The target is a DUF4313 domain-containing protein from Eubacteriales, possibly a single domain of it. Its sequence: MNQEEVVLCGSSAYTKKYYLNPDFQKIPQGIQDELKLMCVLYTEDVGGTLTLKFDEDGDLVFETAADEGDLLYDEIGSVLKMKQLQNTKQELLESLEMYYKVMHQLDA

The site is mostly helical, combining a short stretch early in the chain with the C-terminal region, and has hydrophobic side chains bordered by acidic ones. An 80-residue minibinder meets it with its second and third helices. The starting sequence: SLELIRRLIEALKRDKTKDFRPTFRAIMEALRETQRQIRERGRENPEVQELIKELQELAEEAMEVYGEALEERREAAANQ

Predicted starting complex, target first:
Amino acid sequence: MNQEEVVLCGSSAYTKKYYLNPDFQKIPQGIQDELKLMCVLYTEDVGGTLTLKFDEDGDLVFETAADEGDLLYDEIGSVLKMKQLQNTKQELLESLEMYYKVMHQLDA
Amino acid sequence: SLELIRRLIEALKRDKTKDFRPTFRAIMEALRETQRQIRERGRENPEVQELIKELQELAEEAMEVYGEALEERREAAANQ
Repeated sequence: MNQEEVVLCGSSAYTKKYYLNPDFQKIPQGIQDELKLMCVLYTEDVGGTLTLKFDEDGDLVFETAADEGDLLYDEIGSVLKMKQLQNTKQELLESLEMYYKVMHQLDA
Repeated sequence: SLELIRRLIEALKRDKTKDFRPTFRAIMEALRETQRQIRERGRENPEVQELIKELQELAEEAMEVYGEALEERREAAANQ
């Protein structure tokens, strides 16, 4: 049914901007604020861009990237810090996954 | 059941100064399990569609309580 990932939010160290998908503007402000803080602090620490997406199964996945000319971006370090962030914010991320799966009637 | 989930949410609202996280996780897991059971009865059944809508309303209510708890925790930390 859902063949493409659905973007939740993202942050870029290059533009210094944060994006929340308007389809999620109805989630409570306390959660929106937590998401923004998490994403912005990550890209300020690591550089590059961070995007959170729901995949076709409704699981929340992190996508990191660097611009082609960014020679200072540490790809291994960014993955390590991403995993640390996923661990420290596990409750928030799991809550959003469960909420998304309920709202879209996903069984997985 | 939806009634049990509704009672858990009401209990969480009254006691969110306690450790709310285990209760909230239980609510969300119960919502997902209930959704699974309801859908097994057939999506074309009008009663099933109404139960799915009620389940989604409870999920939104649970997320509101969670958001409020996050704000309160953030405010408490700032006041220390």

All structures here are computed, and every verdict on binding comes from a prediction rather than a measurement. Each variant is compared with the parent sequence, the best design up to that point.

In silico, glutamate in place of the binder's Arg21 should raise affinity for the target. Arg21, on the second helix, forms a salt bridge with target Glu91, whereas the glutamate only rests against it. Giving up a salt bridge does not explain a gain, but binder Arg25 now pairs with Glu91, and binder Arg74 adds a hydrogen bond to the backbone of target Gly30, so the benefit may be indirect. This variant becomes the parent sequence.

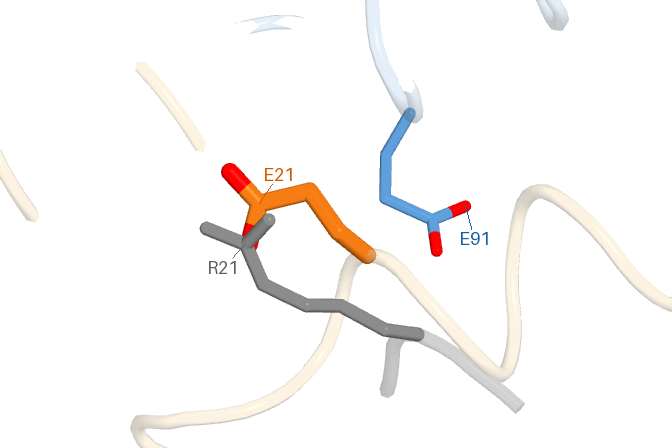
Glutamate in place of Arg21 beside target Glu91, with the old side chain gray, the new one orange and the target blue. Only one of the repeated predictions is pictured each time, with dashes for its possible hydrogen bonds; the description keeps to bonds found in a majority of the models.

The variant with lysine in place of Arg25 and tyrosine in place of Met63 looks, by prediction, like a far worse binder than the parent sequence. Arg25 pairs with target Glu91 and Glu94, while Met63, on the third helix, nestles against target Pro28, Ile31 and Tyr99. The variant cannot be placed reliably on the target, so its contacts are unknown and this result cannot assign blame. Both mutations are dropped.

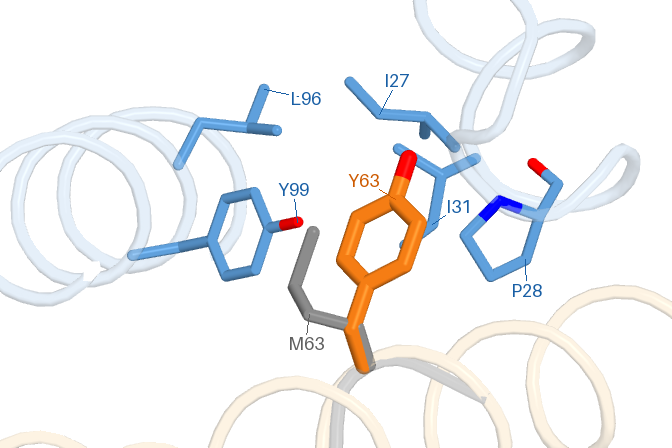
Tyrosine in place of Met63, overlaid on the earlier design's pose, with target Ile27, Pro28, Ile31, Leu96 and Tyr99.

Carrying glutamate in place of Gln37, the binder forms a predicted interaction that about matches that of the parent sequence. Neither side chain at this second-helix position keeps in touch with the target, which probably makes the added charge unimportant. The mutation is not kept.

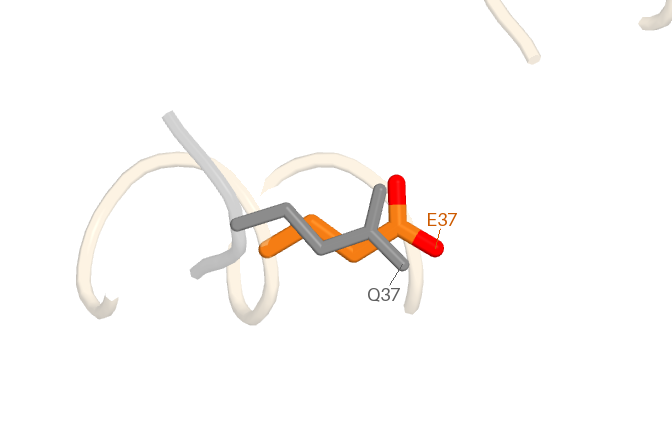
Glutamate in place of Gln37, with no target residue near enough to draw.

Aspartate in place of Glu60 is classed as affinity-neutral in the prediction. Glu60, on the third helix, hydrogen-bonds to target Tyr99 and lies against it and Met103. The shorter aspartate keeps the hydrogen bond and exchanges the packing for a salt bridge with target Lys26, apparently an even trade. The parent sequence stands.

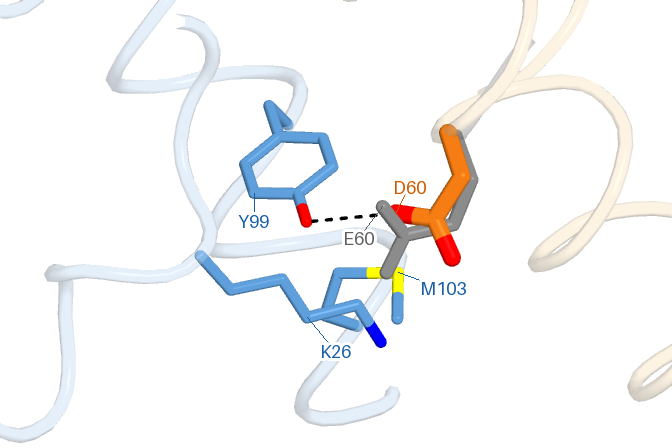
Aspartate in place of Glu60, with target Lys26, Tyr99 and Met103.

In silico, valine in place of Ile52 should leave affinity about where it is. Both side chains reach target Gln105 from the third helix. Binder Gln35 and Arg39 lose contacts with that glutamine, suggesting that those contribute little. Ile52 stays.

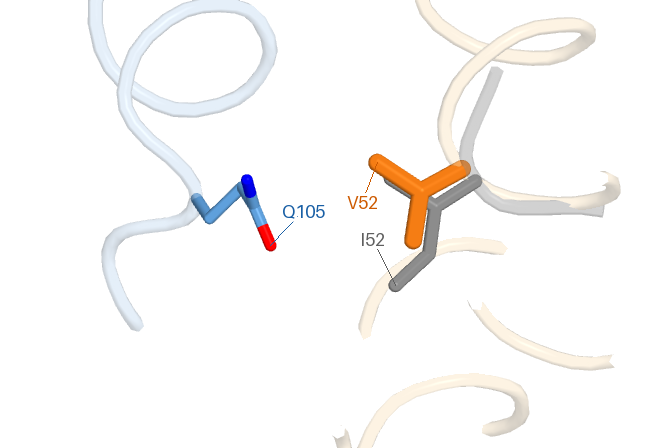
Valine in place of Ile52, beside target Gln105.

With valine in place of Glu64 and histidine in place of Leu70, the modelled variant looks like neither a better nor a worse binder than the parent sequence. Valine only grazes target Pro28, on which the glutamate rests. Histidine preserves leucine's contact with target Ile31, and its polar ring also meets and hydrogen-bonds to target Glu34. Gain and loss may cancel, or both may be small. Neither mutation is retained.

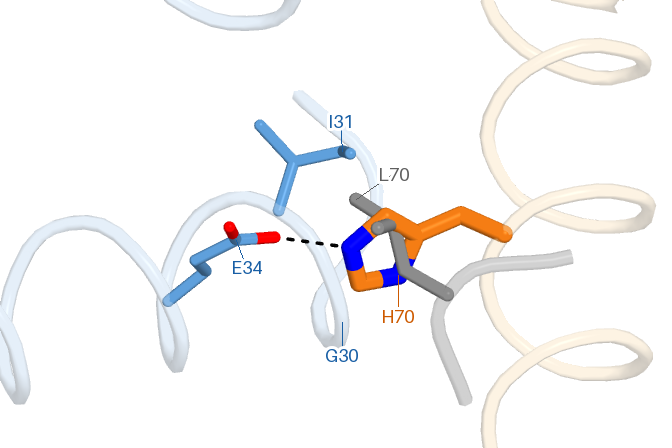
Histidine in place of Leu70, with target Gly30, Ile31 and Glu34.

Carrying proline in place of Arg39 and glutamate in place of Gln56, the binder is expected to hold the target about as well as the parent sequence does. Proline gives up a salt bridge with target Asp107 and a hydrogen bond to the backbone of target Gln105. Glu56 still touches target Met103 but, lacking glutamine's amide donor, no longer bonds to the backbone there or at Val102. These polar links seem dispensable in this pose, though new contacts from binder Leu31 and Gln35 to target Val102 may compensate. The parent sequence is unchanged.

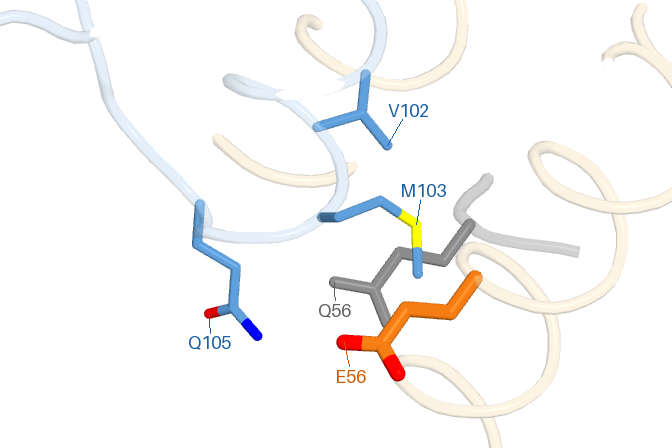
Glutamate in place of Gln56, with target Val102, Met103 and Gln105.

For lysine in place of Arg25 with aspartate in place of Glu64, the computed classification is affinity-neutral. Lysine keeps the salt bridge to target Glu94 but not the one to Glu91, and aspartate hardly reaches target Pro28. Neither is carried forward. Since Lys25 is tolerated here, suspicion for the earlier large loss falls on Tyr63.

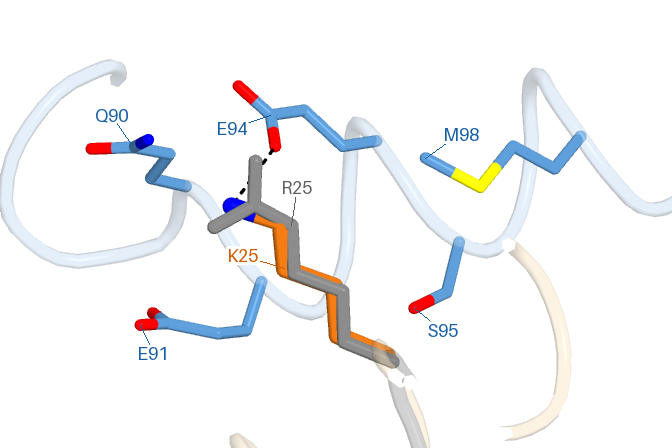
Lysine in place of Arg25, with target Gln90, Glu91, Glu94, Ser95 and Met98.

In silico, histidine in place of Ile52 together with tryptophan in place of Tyr66 should lower affinity. Histidine meets target Gln105 as isoleucine does. On the third helix, Tyr66 lies against target Ile31 and Leu92, and tryptophan extends this to Ser95 and Leu96, while binder Glu64 leaves target Pro28. The larger ring may disturb how the helix sits despite touching more, but its effect cannot be separated from the histidine's. Both are set aside.

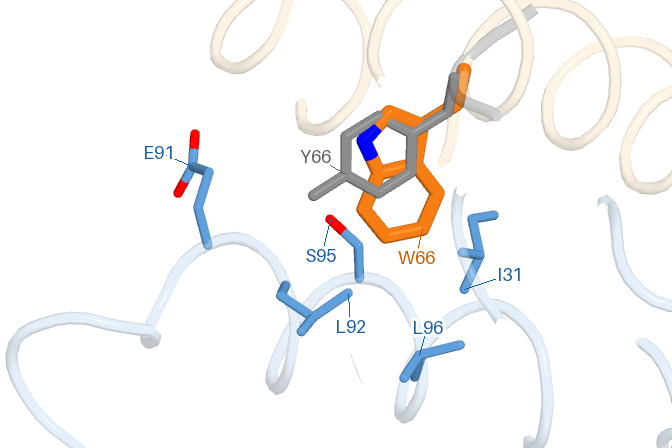
Tryptophan in place of Tyr66, with target Ile31, Glu91, Leu92, Ser95 and Leu96.

The variant with only tyrosine in place of Met63 looks like a far worse binder in the prediction. Again no trustworthy bound arrangement emerges, and this time one mutation suffices. Flexible methionine fits among target Pro28, Ile31 and Tyr99, where a rigid ring with a polar hydroxyl plausibly cannot. Met63 stays.

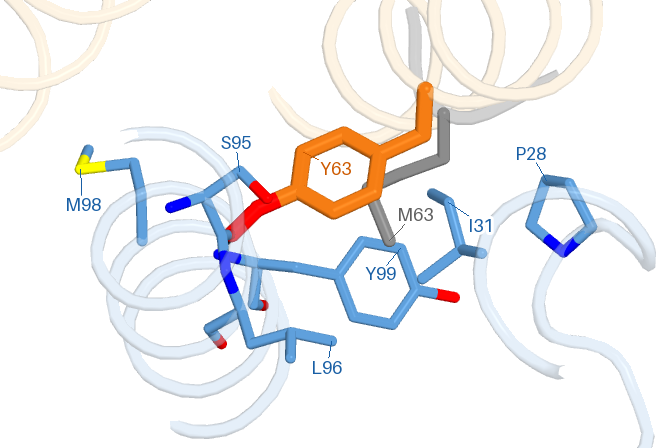
Tyrosine in place of Met63, with target Pro28, Ile31, Ser95, Leu96, Met98 and Tyr99.

Carrying phenylalanine in place of Leu55, the binder forms a modelled interaction about as strong as that of the parent sequence. From the third helix, leucine just brushes target Val102, and the larger ring makes fuller contact. Elsewhere, binder Arg25 loses its salt bridge to target Glu94 and binder Met28 leaves target Tyr99, perhaps offsetting the gain. The mutation is not adopted.

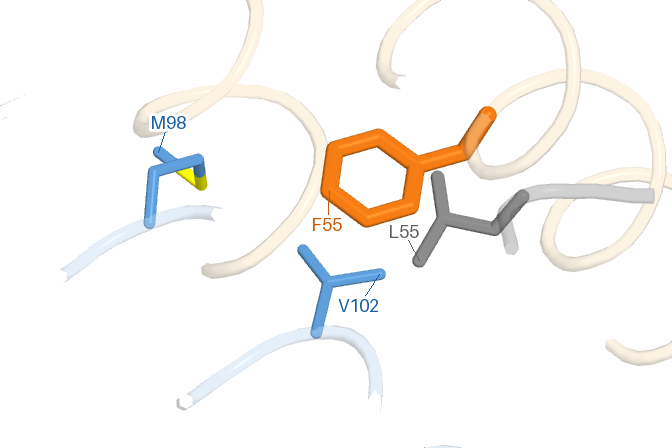
Phenylalanine in place of Leu55, with target Met98 and Val102.

Tyrosine in place of Met28 with lysine in place of Gln56 is classed by the prediction as strongly affinity-enhancing. Met28, on the second helix, lies against target Met98 and Tyr99. Tyrosine instead spans target Glu97, Met98 and Lys101 and hydrogen-bonds to the Met98 backbone. Lys56 gives up glutamine's backbone hydrogen bonds but stays against target Met103 and pairs its charge with target Asp107. The binder shifts on the site, bringing its Phe24 onto target Met98. The ring, the salt bridge and the new seating may all contribute, and neither mutation can be credited alone. Both enter the parent sequence, joining Glu21.

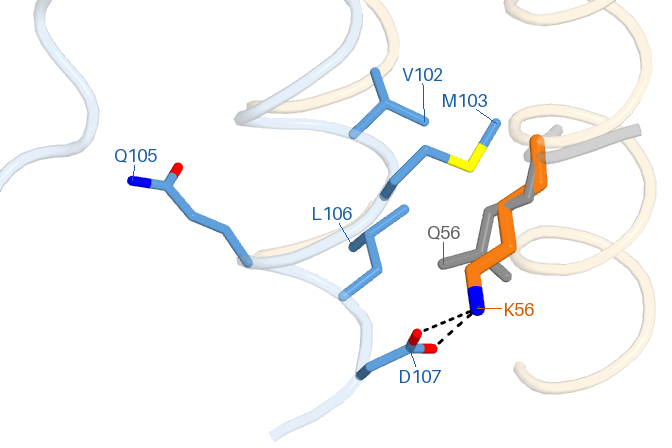
Lysine in place of Gln56, with target Val102, Met103, Gln105, Leu106 and Asp107.

In silico, arginine in place of Phe20 and isoleucine in place of Glu64 should not appreciably alter affinity. Phe20, on the second helix, touches target Glu91, but arginine finds no lasting partner despite its complementary charge. Position 64 only skims target Pro28 with either side chain. Both positions appear peripheral, and the parent sequence stands.

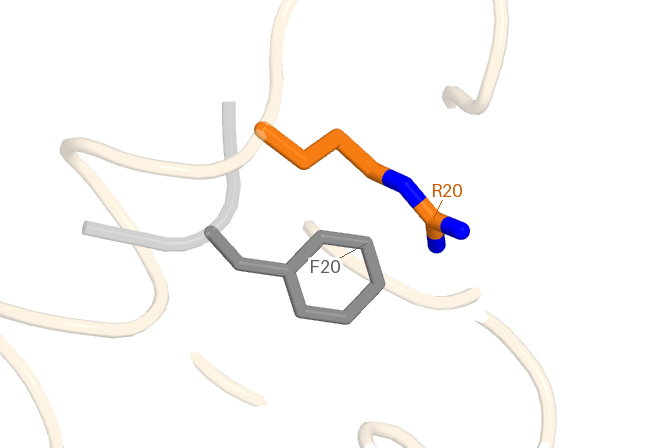
Arginine in place of Phe20, with the old binder overlaid on the new pose and no target residue near enough to draw.

Phenylalanine in place of Leu55, now alongside Tyr28 and Lys56, gives a variant that looks far worse as a predicted binder than the parent sequence. Leucine lightly touches target Val102 and Leu106, whereas the ring presses on both and on Met98, and binder Phe24 loses its own contact with Met98. The same mutation is neutral in the earlier background, so the shifted pose probably leaves less room here. A tolerated mutation needs retesting once its surroundings change. Leu55 stays.

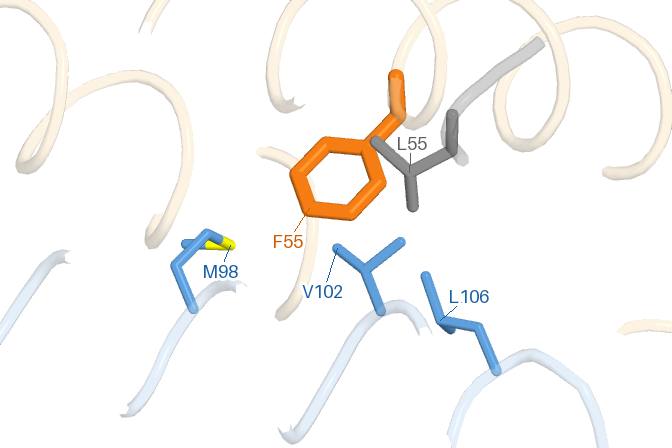
Phenylalanine in place of Leu55, with target Met98, Val102 and Leu106.

Carrying valine in place of Tyr28 and histidine in place of Gly67, the binder forms a weaker predicted interaction than the parent sequence. Valine sits against target Glu94, Ser95 and Met98, without tyrosine's hydrogen bond or its reach to Glu97 and Lys101. On the third helix, where glycine makes only glancing contact, histidine meets target Pro28 and Ile31 and bonds to the Gly30 backbone. Losing the tyrosine, crowding at position 67, or both could be responsible. Neither mutation is kept.

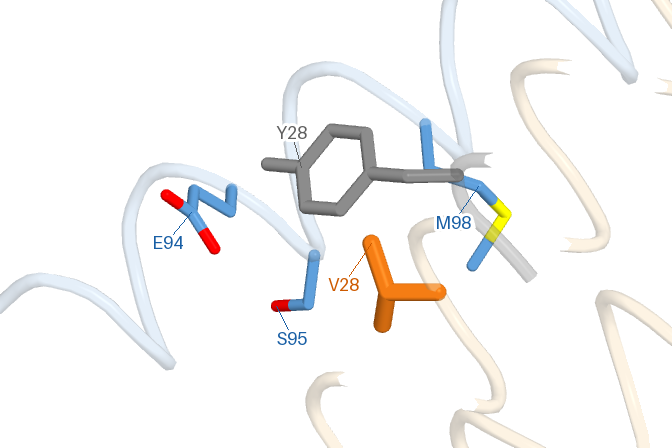
Valine in place of Tyr28, with the old binder overlaid on the new pose, beside target Glu94, Ser95 and Met98.

For isoleucine in place of Thr34 with methionine in place of Lys56, the computed classification is strongly affinity-reducing. Thr34, on the binder's second helix, touches target Leu106, and isoleucine loses that contact. Methionine lies against target Met103 and Leu106 but has no charge to offer Asp107. This fits a valuable salt bridge at position 56, although the change at 34 may share the cost. Both are dropped.

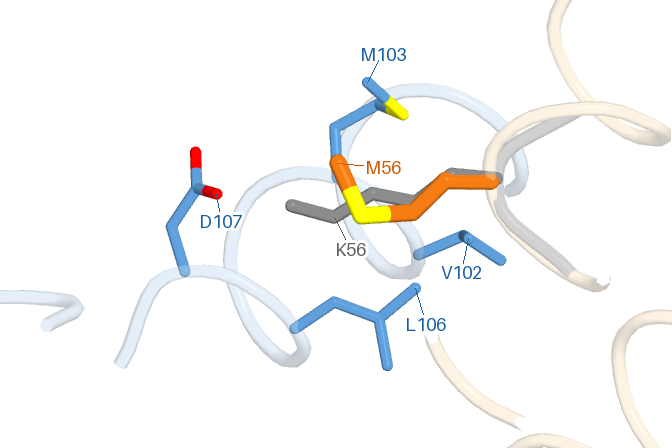
Methionine in place of Lys56, with target Val102, Met103, Leu106 and Asp107.

In silico, lysine in place of Tyr28 and isoleucine in place of Thr34 should lower affinity. Lysine abandons the tyrosine's patch for salt bridges with target Glu91 and Glu94. Binder Ile34 again has no stable contact, and binder Phe24 comes off target Met98. The new charge pairs apparently do not make up for the lost packing, though the two mutations are not separated. The parent sequence stands.

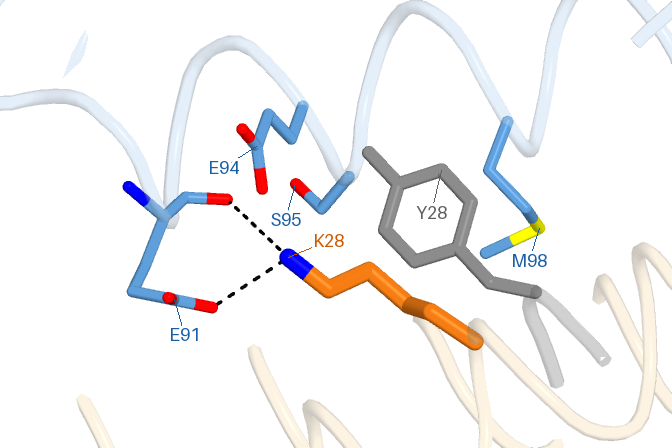
Lysine in place of Tyr28, with the old binder overlaid on the new pose, beside target Glu91, Glu94, Ser95 and Met98.

The best design overall carries glutamate in place of Arg21, tyrosine in place of Met28 and lysine in place of Gln56. Its interface is modelled with confidence, and it is predicted to bind far better than the start. Its sequence: SLELIRRLIEALKRDKTKDFEPTFRAIYEALRETQRQIRERGRENPEVQELIKELKELAEEAMEVYGEALEERREAAANQ

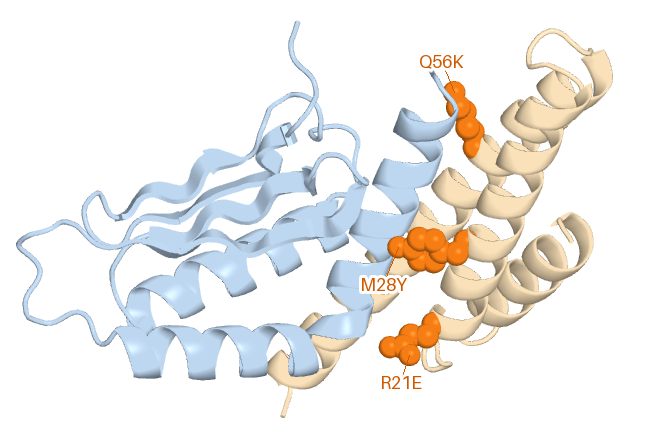
The whole final complex, with the target pale blue, the binder pale orange and the side chains that differ from the start as orange spheres.

The predictions favor a binder that covers this target's hydrophobic surface with closely fitting side chains. Flexible Met63 sits among target Pro28, Ile31, Met98 and Tyr99, Tyr66 lies on target Ile31 and Leu92, Phe24 meets target Met98, and Leu31 and Thr34 cover target Leu106. The largest predicted gain comes from combining tyrosine at binder position 28, along target Glu97, Met98 and Lys101, with a positive lysine at 56, facing target Asp107. At the rim, glutamate is preferred to arginine at 21, and binder Arg73 and Arg74 pair with target Glu91 and Glu34, respectively, though neither arginine is tested. Binder positions 20, 37, 60, 64 and 70 accept the changes tried.

The predictions argue against tyrosine at 63 and, once Tyr28 and Lys56 are present, phenylalanine at 55. With less certainty, because the mutations come in pairs, they also discourage replacing Tyr28 or Lys56 and introducing isoleucine at 34, tryptophan at 66, or histidine at 52 or 67. On this surface, a larger side chain that touches more of the target is no assurance of better predicted binding.